The target, a nucleotidyltransferase domain-containing protein from Bacteroidota: MDLISQNISQIRALCDQYHVRYLFAFGSAVRNDLKAGSDVDFLVDFESSDPIIYSDNYFALKFNLQQLFDRPIDLLEMKALSNQFIKQRIDQTKVLVYGRGN

The starting design, a 75-residue minibinder: DEEIISTLLGFLNYLLKVPLKEYRKTKSQRVKKLAYNAIGEATKLIKKSKDTSPEMMALKAEAFRLFKEAEEVLN

Modelled complex:
Amino acid sequence: MDLISQNISQIRALCDQYHVRYLFAFGSAVRNDLKAGSDVDFLVDFESSDPIIYSDNYFALKFNLQQLFDRPIDLLEMKALSNQFIKQRIDQTKVLVYGRGN
Amino acid sequence: DEEIISTLLGFLNYLLKVPLKEYRKTKSQRVKKLAYNAIGEATKLIKKSKDTSPEMMALKAEAFRLFKEAEEVLN
């Protein structure tokens, strides 16, 4: 069982608490290529909000995920992802972890 | 690394510049803390990066300029 699956309930609770619209995992966490101490890569999109609330939610999520996984977290903002080449690479490997359902 | 560049742009454009603008208006300690969080995380990415490309070097220079502005505004 991988790190994401082992912690999925806690990850989803954090996403709900901090108003995440979508959270994706990508990179080595998805490839089952994680080594001890390796960063865990997430791509996050938040519900539309005031920019200061957005900042609060970003850092709260990042710091809580770091505490949960006991390792560094790379938390990439979806709205900062403008390079189409990188976007396509992430899209090919990303796995949905949290999404607001219908 | 393009992922590091995208992450650093997010810190500078959305997580640092915006709280600095708001702090000038409100002098909120909450907003001050958010700006320092962005500086801290951006600094970690800069130290982690081994990228010597002109794009990354320009972005590092912009980051340090913003950090100096932030010290003046927040203090």
């Amino acid at each position: 069982m991988d790190l994401i699956s082992q912690n999925i309930s806690q990850i989803r609770a954090l996403c709900d608490q901090y108003h995440v619209r979508y959270l994706f995992a990508f990179g080595s966490a998805v490839r089952n290529d994680l080594k001890a101490g390796s960063d865990v890569d997430f791509l996050v999109d938040f519900e539309s909000s005031d920019p200061i609330i957005y900042s609060d939610n970003y850092f709260a999520l990042k710091f809580n995920l770091q505490q949960l996984f006991d390792r560094p977290i790379d938390l990439l903002e979806m709205k900062a992802l403008s390079n189409q080449f990188i976007k396509q690479r992430i899209d090919q490997t990303k796995v949905l972890v949290y999404g607001r359902g219908n | 690394d393009e992922e590091i560049i995208s992450t650093l742009l997010g810190f500078l454009n959305y997580l640092l510049k915006v709280p600095l603008k708001e702090y000038r208006k409100t002098k909120s300690q909450r907003v001050k803390k958010l700006a320092y969080n962005a500086i801290g995380e951006a600094t970690k990415l800069i130290k982690k990066s081994k990228d010597t490309s002109p794009e990354m070097m320009a972005l590092k220079a912009e980051a340090f300029r913003l950090f100096k502005e932030a010290e003046e505004v927040l203090n």

The site combined a helical stretch of the target, including Ile52, Asp56, Tyr58, Phe59 and Lys62, with a strand from Asp74 to Glu77 and nearby Ile86 and Arg89. The binder met it with its first two helices.

All structures and outcomes here were computed, not measured. Each variant was made from the best design so far and compared with it, and only improvements were carried forward.

## Variant 1: Gly10

Carrying leucine in place of Gly10, the binder was predicted to attach far less firmly. Glycine had only grazed the target's Glu77 and Ala80, while leucine pressed against both and Tyr58. The binder's Tyr14 and Leu15 each lost a contact, suggesting that the added bulk disturbed its neighbors.

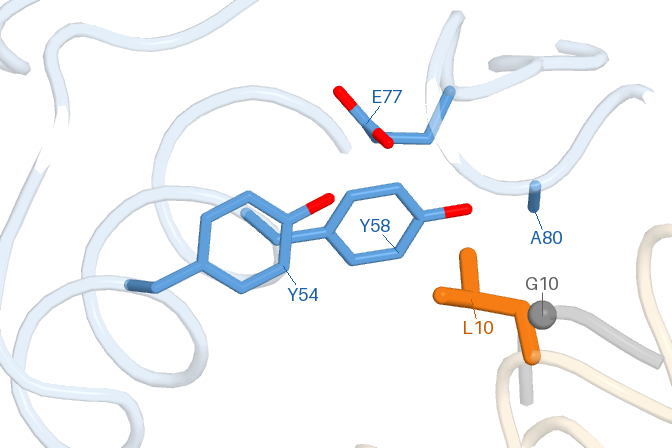
Leucine (orange) in place of Gly10 (gray), with the target's Tyr58, Glu77 and Ala80 in blue. Each close-up shows one of several predicted models, with close polar atoms joined by dashes; the description keeps to bonds found in a majority of the models.

## Variant 2: Glu22, Val31, Asn37

With aspartate in place of Glu22, asparagine in place of Val31 and alanine in place of Asn37, predicted binding ended up far worse. The first two had rested on the target's Ile52, the third on Phe59 and Phe63. No reliable complex emerged, and the blame could not be divided.

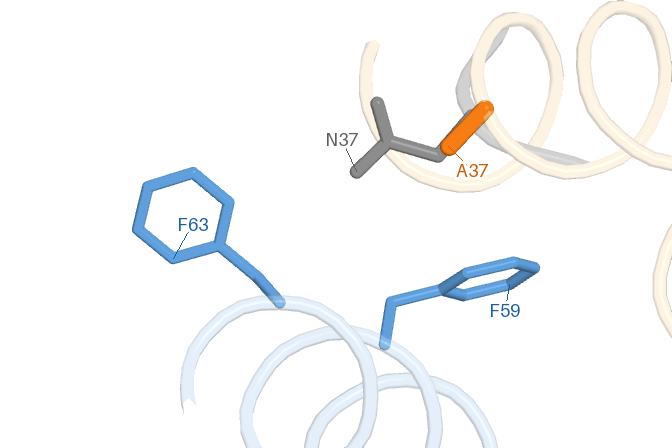
Alanine in place of Asn37, beside the target's Phe59 and Phe63.

## Variant 3: Glu3, Gly10, Leu15

The mutant with isoleucine in place of both Glu3 and Gly10, and arginine in place of Leu15, was expected to bind far less avidly. Its placement was uncertain. Leu15 had nestled among the target's Tyr54, Tyr58 and Phe59, plausibly a poor home for a charge, though the other mutations may have contributed.

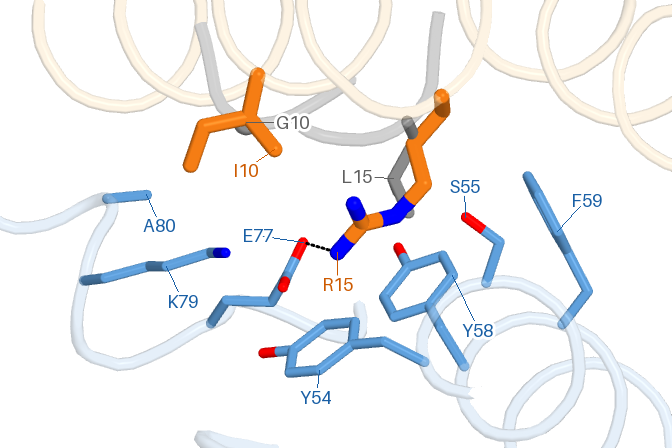
Arginine in place of Leu15 and isoleucine in place of Gly10, near the target's Tyr58, Phe59 and Glu77.

## Variant 4: Leu15

Given just valine in place of Leu15, the binder was predicted to hold far less firmly. Leucine had reached the target's Tyr54, Ser55, Tyr58, Phe59 and Glu77, whereas this variant found no convincing position. Valine, one carbon smaller, may have left that space underfilled.

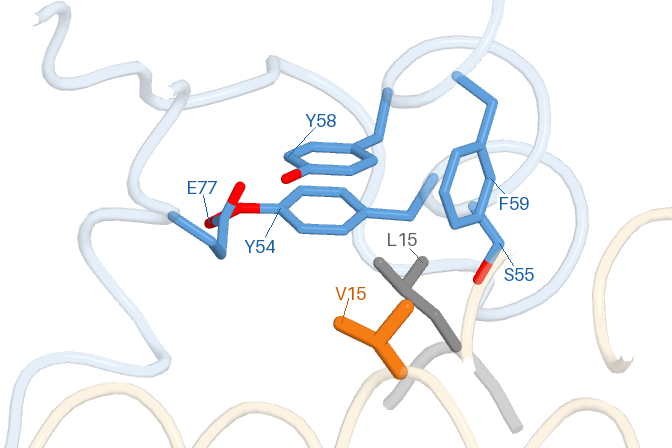
Valine in place of Leu15, among the target's Tyr54, Tyr58 and Phe59.

## Variant 5: Arg30

As for glutamate in place of Arg30, modelled binding came out far worse. Arginine had formed a salt bridge with the target's Asp56. Reversing the charge presumably turned attraction into repulsion, and no dependable binding arrangement remained.

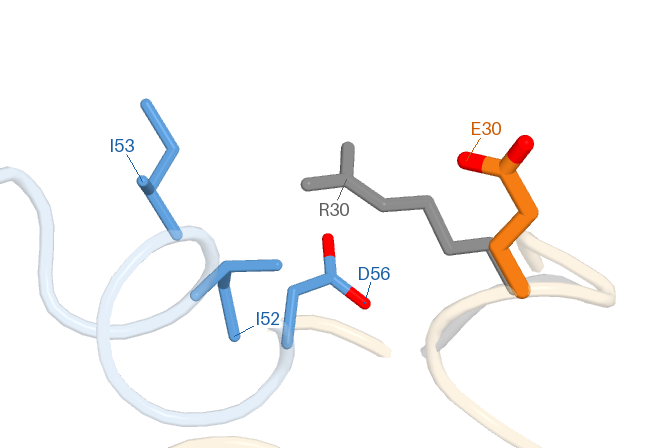
Glutamate in place of Arg30, laid onto the earlier design's pose near the target's Asp56.

## Variant 6: Glu41

The mutant with methionine in place of Glu41 was expected to bind far less avidly. Methionine still lay against the target's Lys62 and added Phe59, but could not keep glutamate's salt bridge to Lys62. The binder's Lys48 also lost its bridge to the target's Asp74. Charge pairing apparently mattered more here than greasy contact.

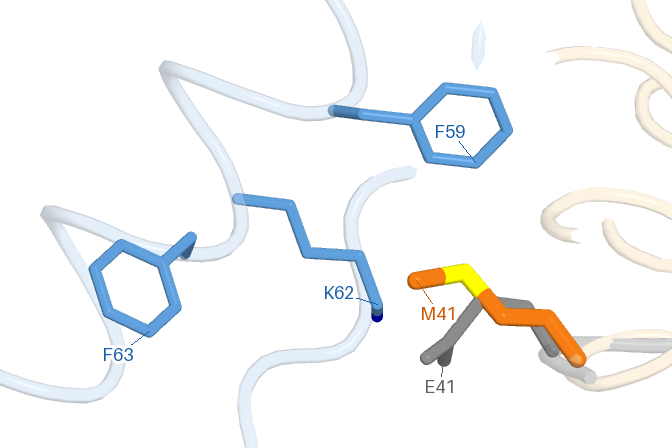
Methionine in place of Glu41, beside the target's Phe59 and Lys62.

## Variant 7: Glu3, Arg30, Glu41

Carrying aspartate in place of both Glu3 and Glu41, and lysine in place of Arg30, the binder was predicted to attach far less firmly. It could not be placed with confidence. Every charge was preserved, so the shorter side chains may have missed the target's Asp56 and Lys62, although no mutation was isolated.

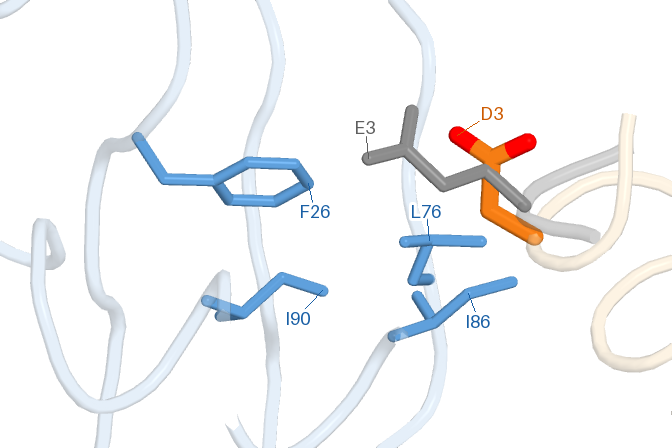
Aspartate in place of Glu3, near the target's Phe26 and Ile86.

## Variant 8: Glu2

With aspartate in place of Glu2, predicted binding ended up better. Aspartate kept glutamate's contact with the target's Ile86 and added a salt bridge to Arg89, the likely source of the gain. This became the best design so far.

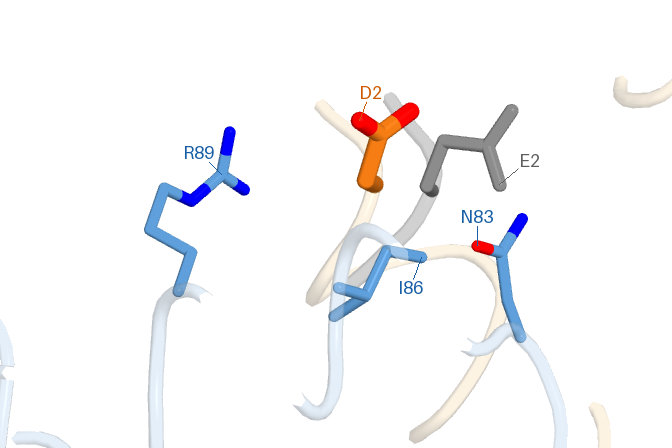
Aspartate in place of Glu2, beside the target's Ile86 and Arg89.

## Variant 9: Thr7, Leu15, Glu22

The mutant with glutamate in place of Thr7, phenylalanine in place of Leu15 and serine in place of Glu22 was expected to bind less avidly. Glu7 gained hydrogen bonds to the target's Ser82, but Phe15 missed Glu77 and Ser22 only brushed Ile52. The binder also shifted, breaking its Asp2 bridge to the target's Arg89.

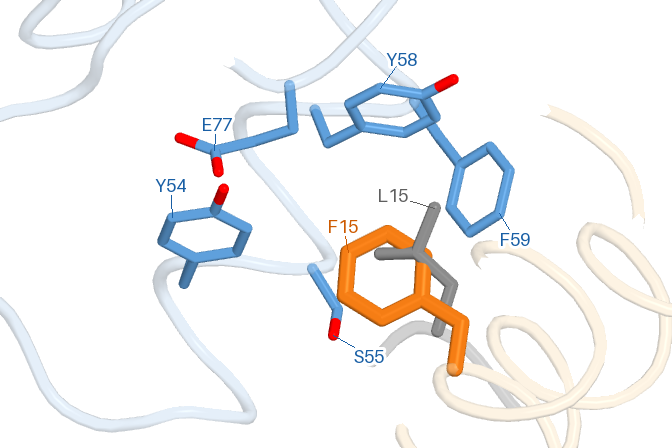
Phenylalanine in place of Leu15, among the target's Tyr54, Tyr58 and Phe59.

## Variant 10: Leu15

Carrying isoleucine in place of Leu15, the binder was predicted to attach about as firmly as before. Isoleucine kept only the target's Ser55 and Phe59, but the binder resettled, with its Asp1 taking over the bridge to the target's Arg89. Matching leucine's size may explain why isoleucine was tolerated where valine was not.

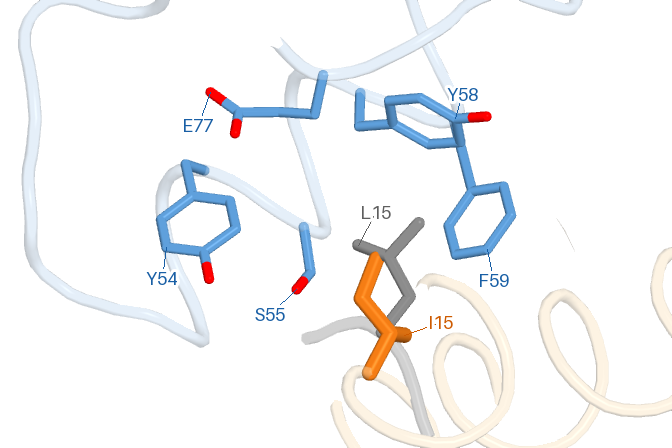
Isoleucine in place of Leu15, near the target's Ser55 and Phe59.

## Variant 11: Gly10, Glu22, Tyr36

As for lysine in place of each of Gly10, Glu22 and Tyr36, modelled binding stayed about the same. Lys22 still leaned on the target's Ile52, and position 36 remained without a lasting contact. In a shifted binder, Lys10 merely skimmed the target's Ser82, so a larger side chain could be accommodated there.

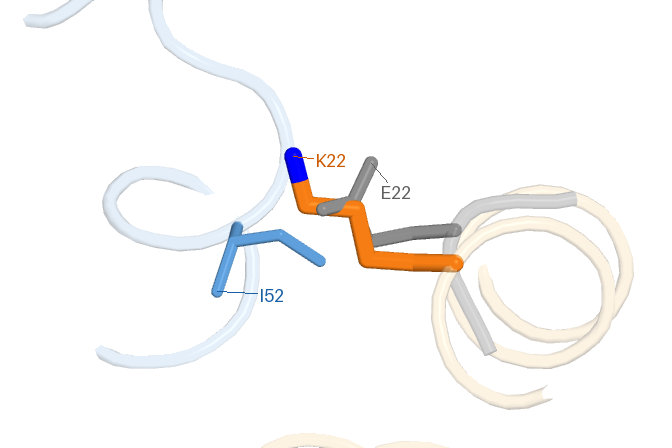
Lysine in place of Glu22, beside the target's Ile52.

## Variant 12: Phe11, Tyr14, Leu45

The mutant with tryptophan in place of Phe11, and phenylalanine in place of both Tyr14 and Leu45, was expected to bind less avidly. As the binder moved, Trp11 spread from the target's Tyr58 onto Tyr54, Glu77 and Ala80, and Phe45 met Asp74. Phe14, however, disengaged, lacking the hydroxyl suited to tyrosine's hydrogen bond with the target's Lys79 backbone. That loss may have contributed.

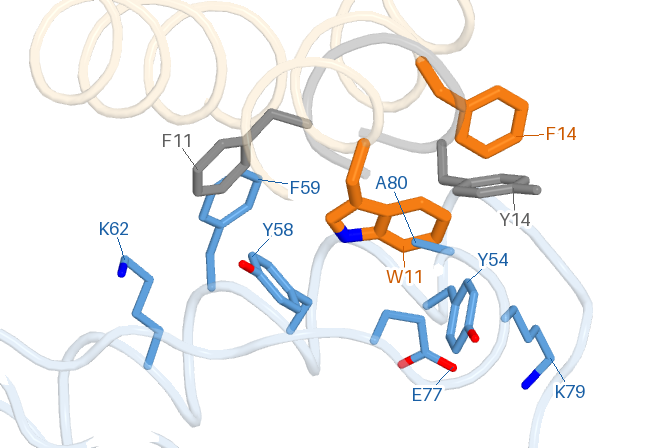
Tryptophan in place of Phe11 and phenylalanine in place of Tyr14, near the target's Tyr58, Glu77 and Lys79.

## Variant 13: Pro19, Asn37, Glu72

Carrying tyrosine in place of Pro19, aspartate in place of Asn37 and valine in place of Glu72, the binder was predicted to attach far more firmly. Proline had met only the target's Ile52; tyrosine also covered Ser55 and Phe59 and hydrogen-bonded to Ser55. Asp37 stayed against the target's Phe59 and Phe63, while Val72 lay off the interface.

The binder shifted, and its Asp1 replaced Asp2 as partner to the target's Arg89. Removing a proline may also have steadied the first helix, but no mutation was tested alone. All three were carried forward in the new best design so far.

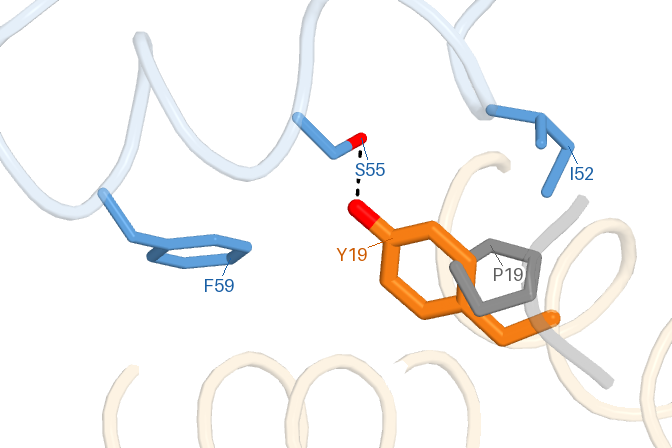
Tyrosine in place of Pro19, beside the target's Ile52, Ser55 and Phe59.

## Variant 14: Arg30

With histidine in place of Arg30, predicted binding ended up worse. Arginine had both bridged to the target's Asp56 and hydrogen-bonded to the Ile52 backbone. Histidine, shorter and mostly neutral, made a hydrogen bond to Asp56 but kept neither of those links.

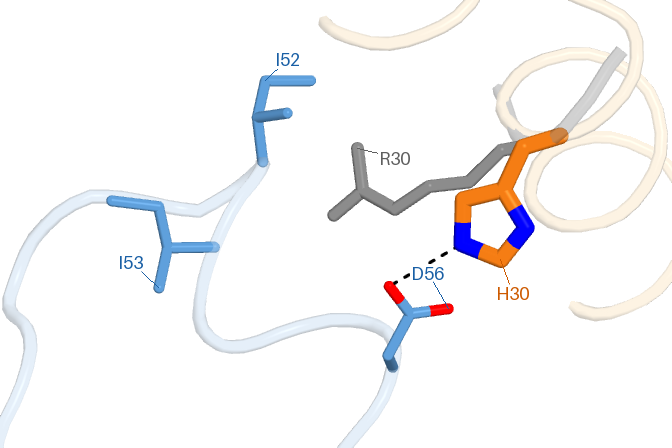
Histidine in place of Arg30, near the target's Ile52 and Asp56.

## Variant 15: Arg30

The mutant with methionine in place of Arg30 was expected to bind far less avidly. Long but nonpolar, methionine scarcely reached the target's Asp56. Together with histidine's smaller loss, this suggested that the position depended on polar bonding.

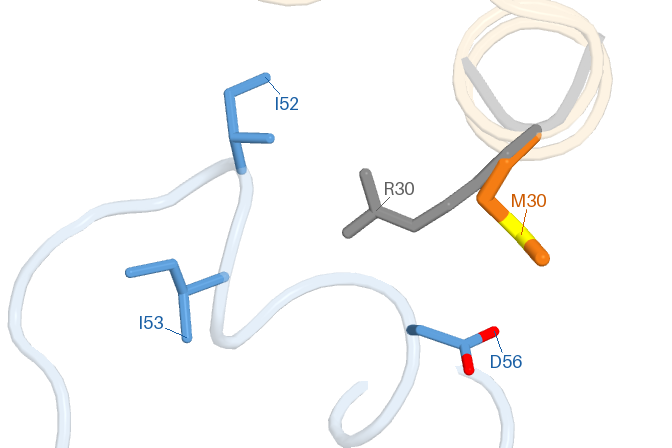
Methionine in place of Arg30, near the target's Ile52 and Asp56.

## Variant 16: Glu3, Glu41, Lys48

Carrying methionine in place of Glu3, lysine in place of Glu41 and glutamine in place of Lys48, the binder was predicted to attach less firmly. These positions gave up their salt bridges to the target's Arg89, Lys62 and Asp39, respectively. Met3 settled against the target's Phe85 and Ile86, and Lys41 against Phe59, apparently without compensating.

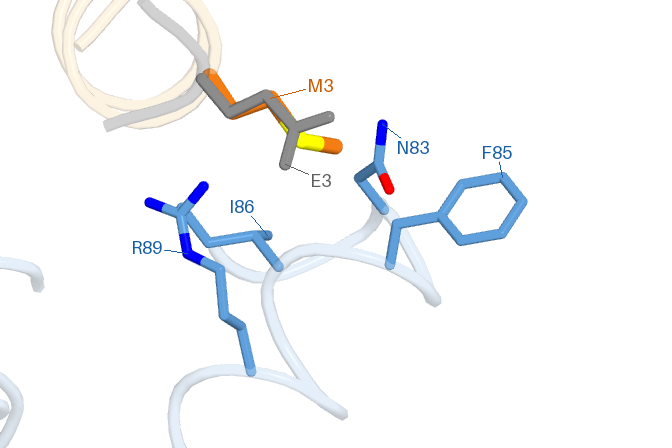
Methionine in place of Glu3, near the target's Phe85, Ile86 and Arg89.

## Variant 17: Asp1, Asp37, Phe64

As for asparagine in place of Asp1, leucine in place of Asp37 and serine in place of Phe64, modelled binding was about unchanged. Asn1 lost the bridge to the target's Arg89, perhaps tolerable because the binder's Glu3 also paired with it. Leu37 kept the target's Phe59 but not Phe63, and position 64 stayed off the interface.

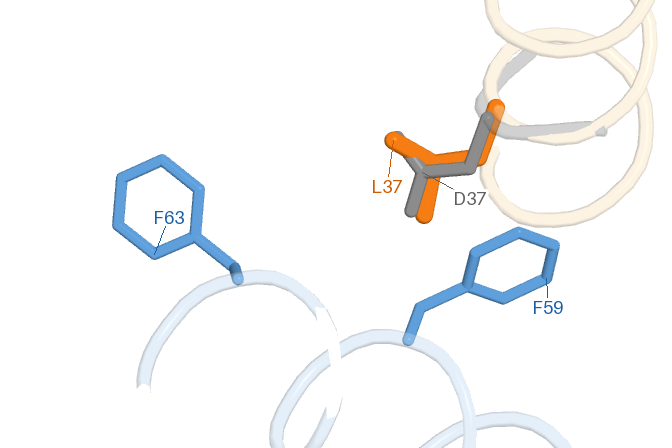
Leucine in place of Asp37, beside the target's Phe59 and Phe63.

## Variant 18: Leu12

The mutant with isoleucine in place of Leu12 was expected to bind less avidly. Leucine had sat against the target's Phe59, while isoleucine, which branches closer to the backbone, only grazed it and Tyr58. The binder's Asp37 and Glu41 also lost touch with the target's Phe63, suggesting a poorer local fit.

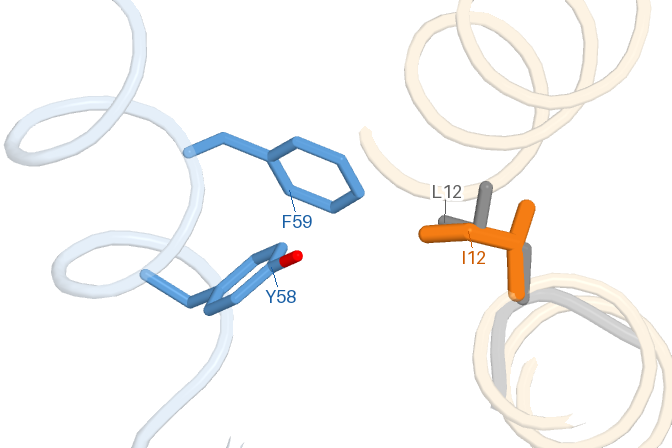
Isoleucine in place of Leu12, near the target's Tyr58 and Phe59.

## What the target wants

The best design overall was variant 13, with Asp2, Tyr19, Asp37 and Val72, and it was predicted to bind far better than the start: DDEIISTLLGFLNYLLKVYLKEYRKTKSQRVKKLAYDAIGEATKLIKKSKDTSPEMMALKAEAFRLFKEAEVVLN

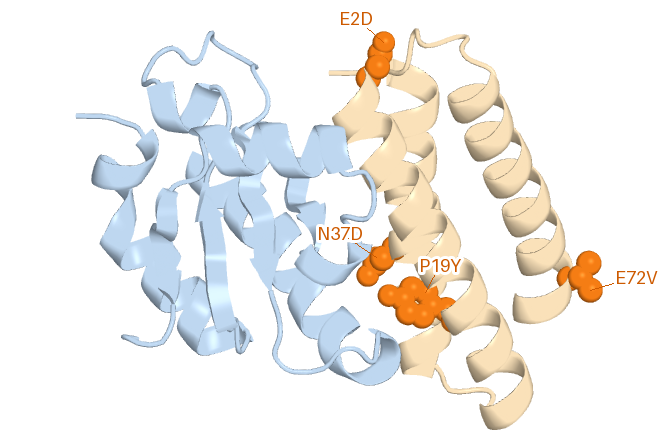
The final complex, with the target pale blue, the binder pale orange and the changed side chains as orange spheres.

The predictions favored a well-fitted hydrophobic center. The binder's Phe11 lay against the target's Tyr54 and Tyr58, while Leu12, Leu15, Tyr19 and Leu34 gathered around Phe59. Position 12 preferred leucine to isoleucine, position 15 accepted either, and tyrosine at 19 offered both a ring and a hydrogen bond. The binder's Ile4, Thr7 and Leu8 covered the target's strand.

Around that center, the predictions favored complementary charges: arginine at 30 for the target's Asp56, glutamate at 41 for Lys62 and, less certainly, lysine at 48 for Asp39 and an acidic N-terminus for Arg89. They argued against leucine at 10, valine at 15, replacing Arg30, and trading the salt bridge at 41 for hydrophobic contact.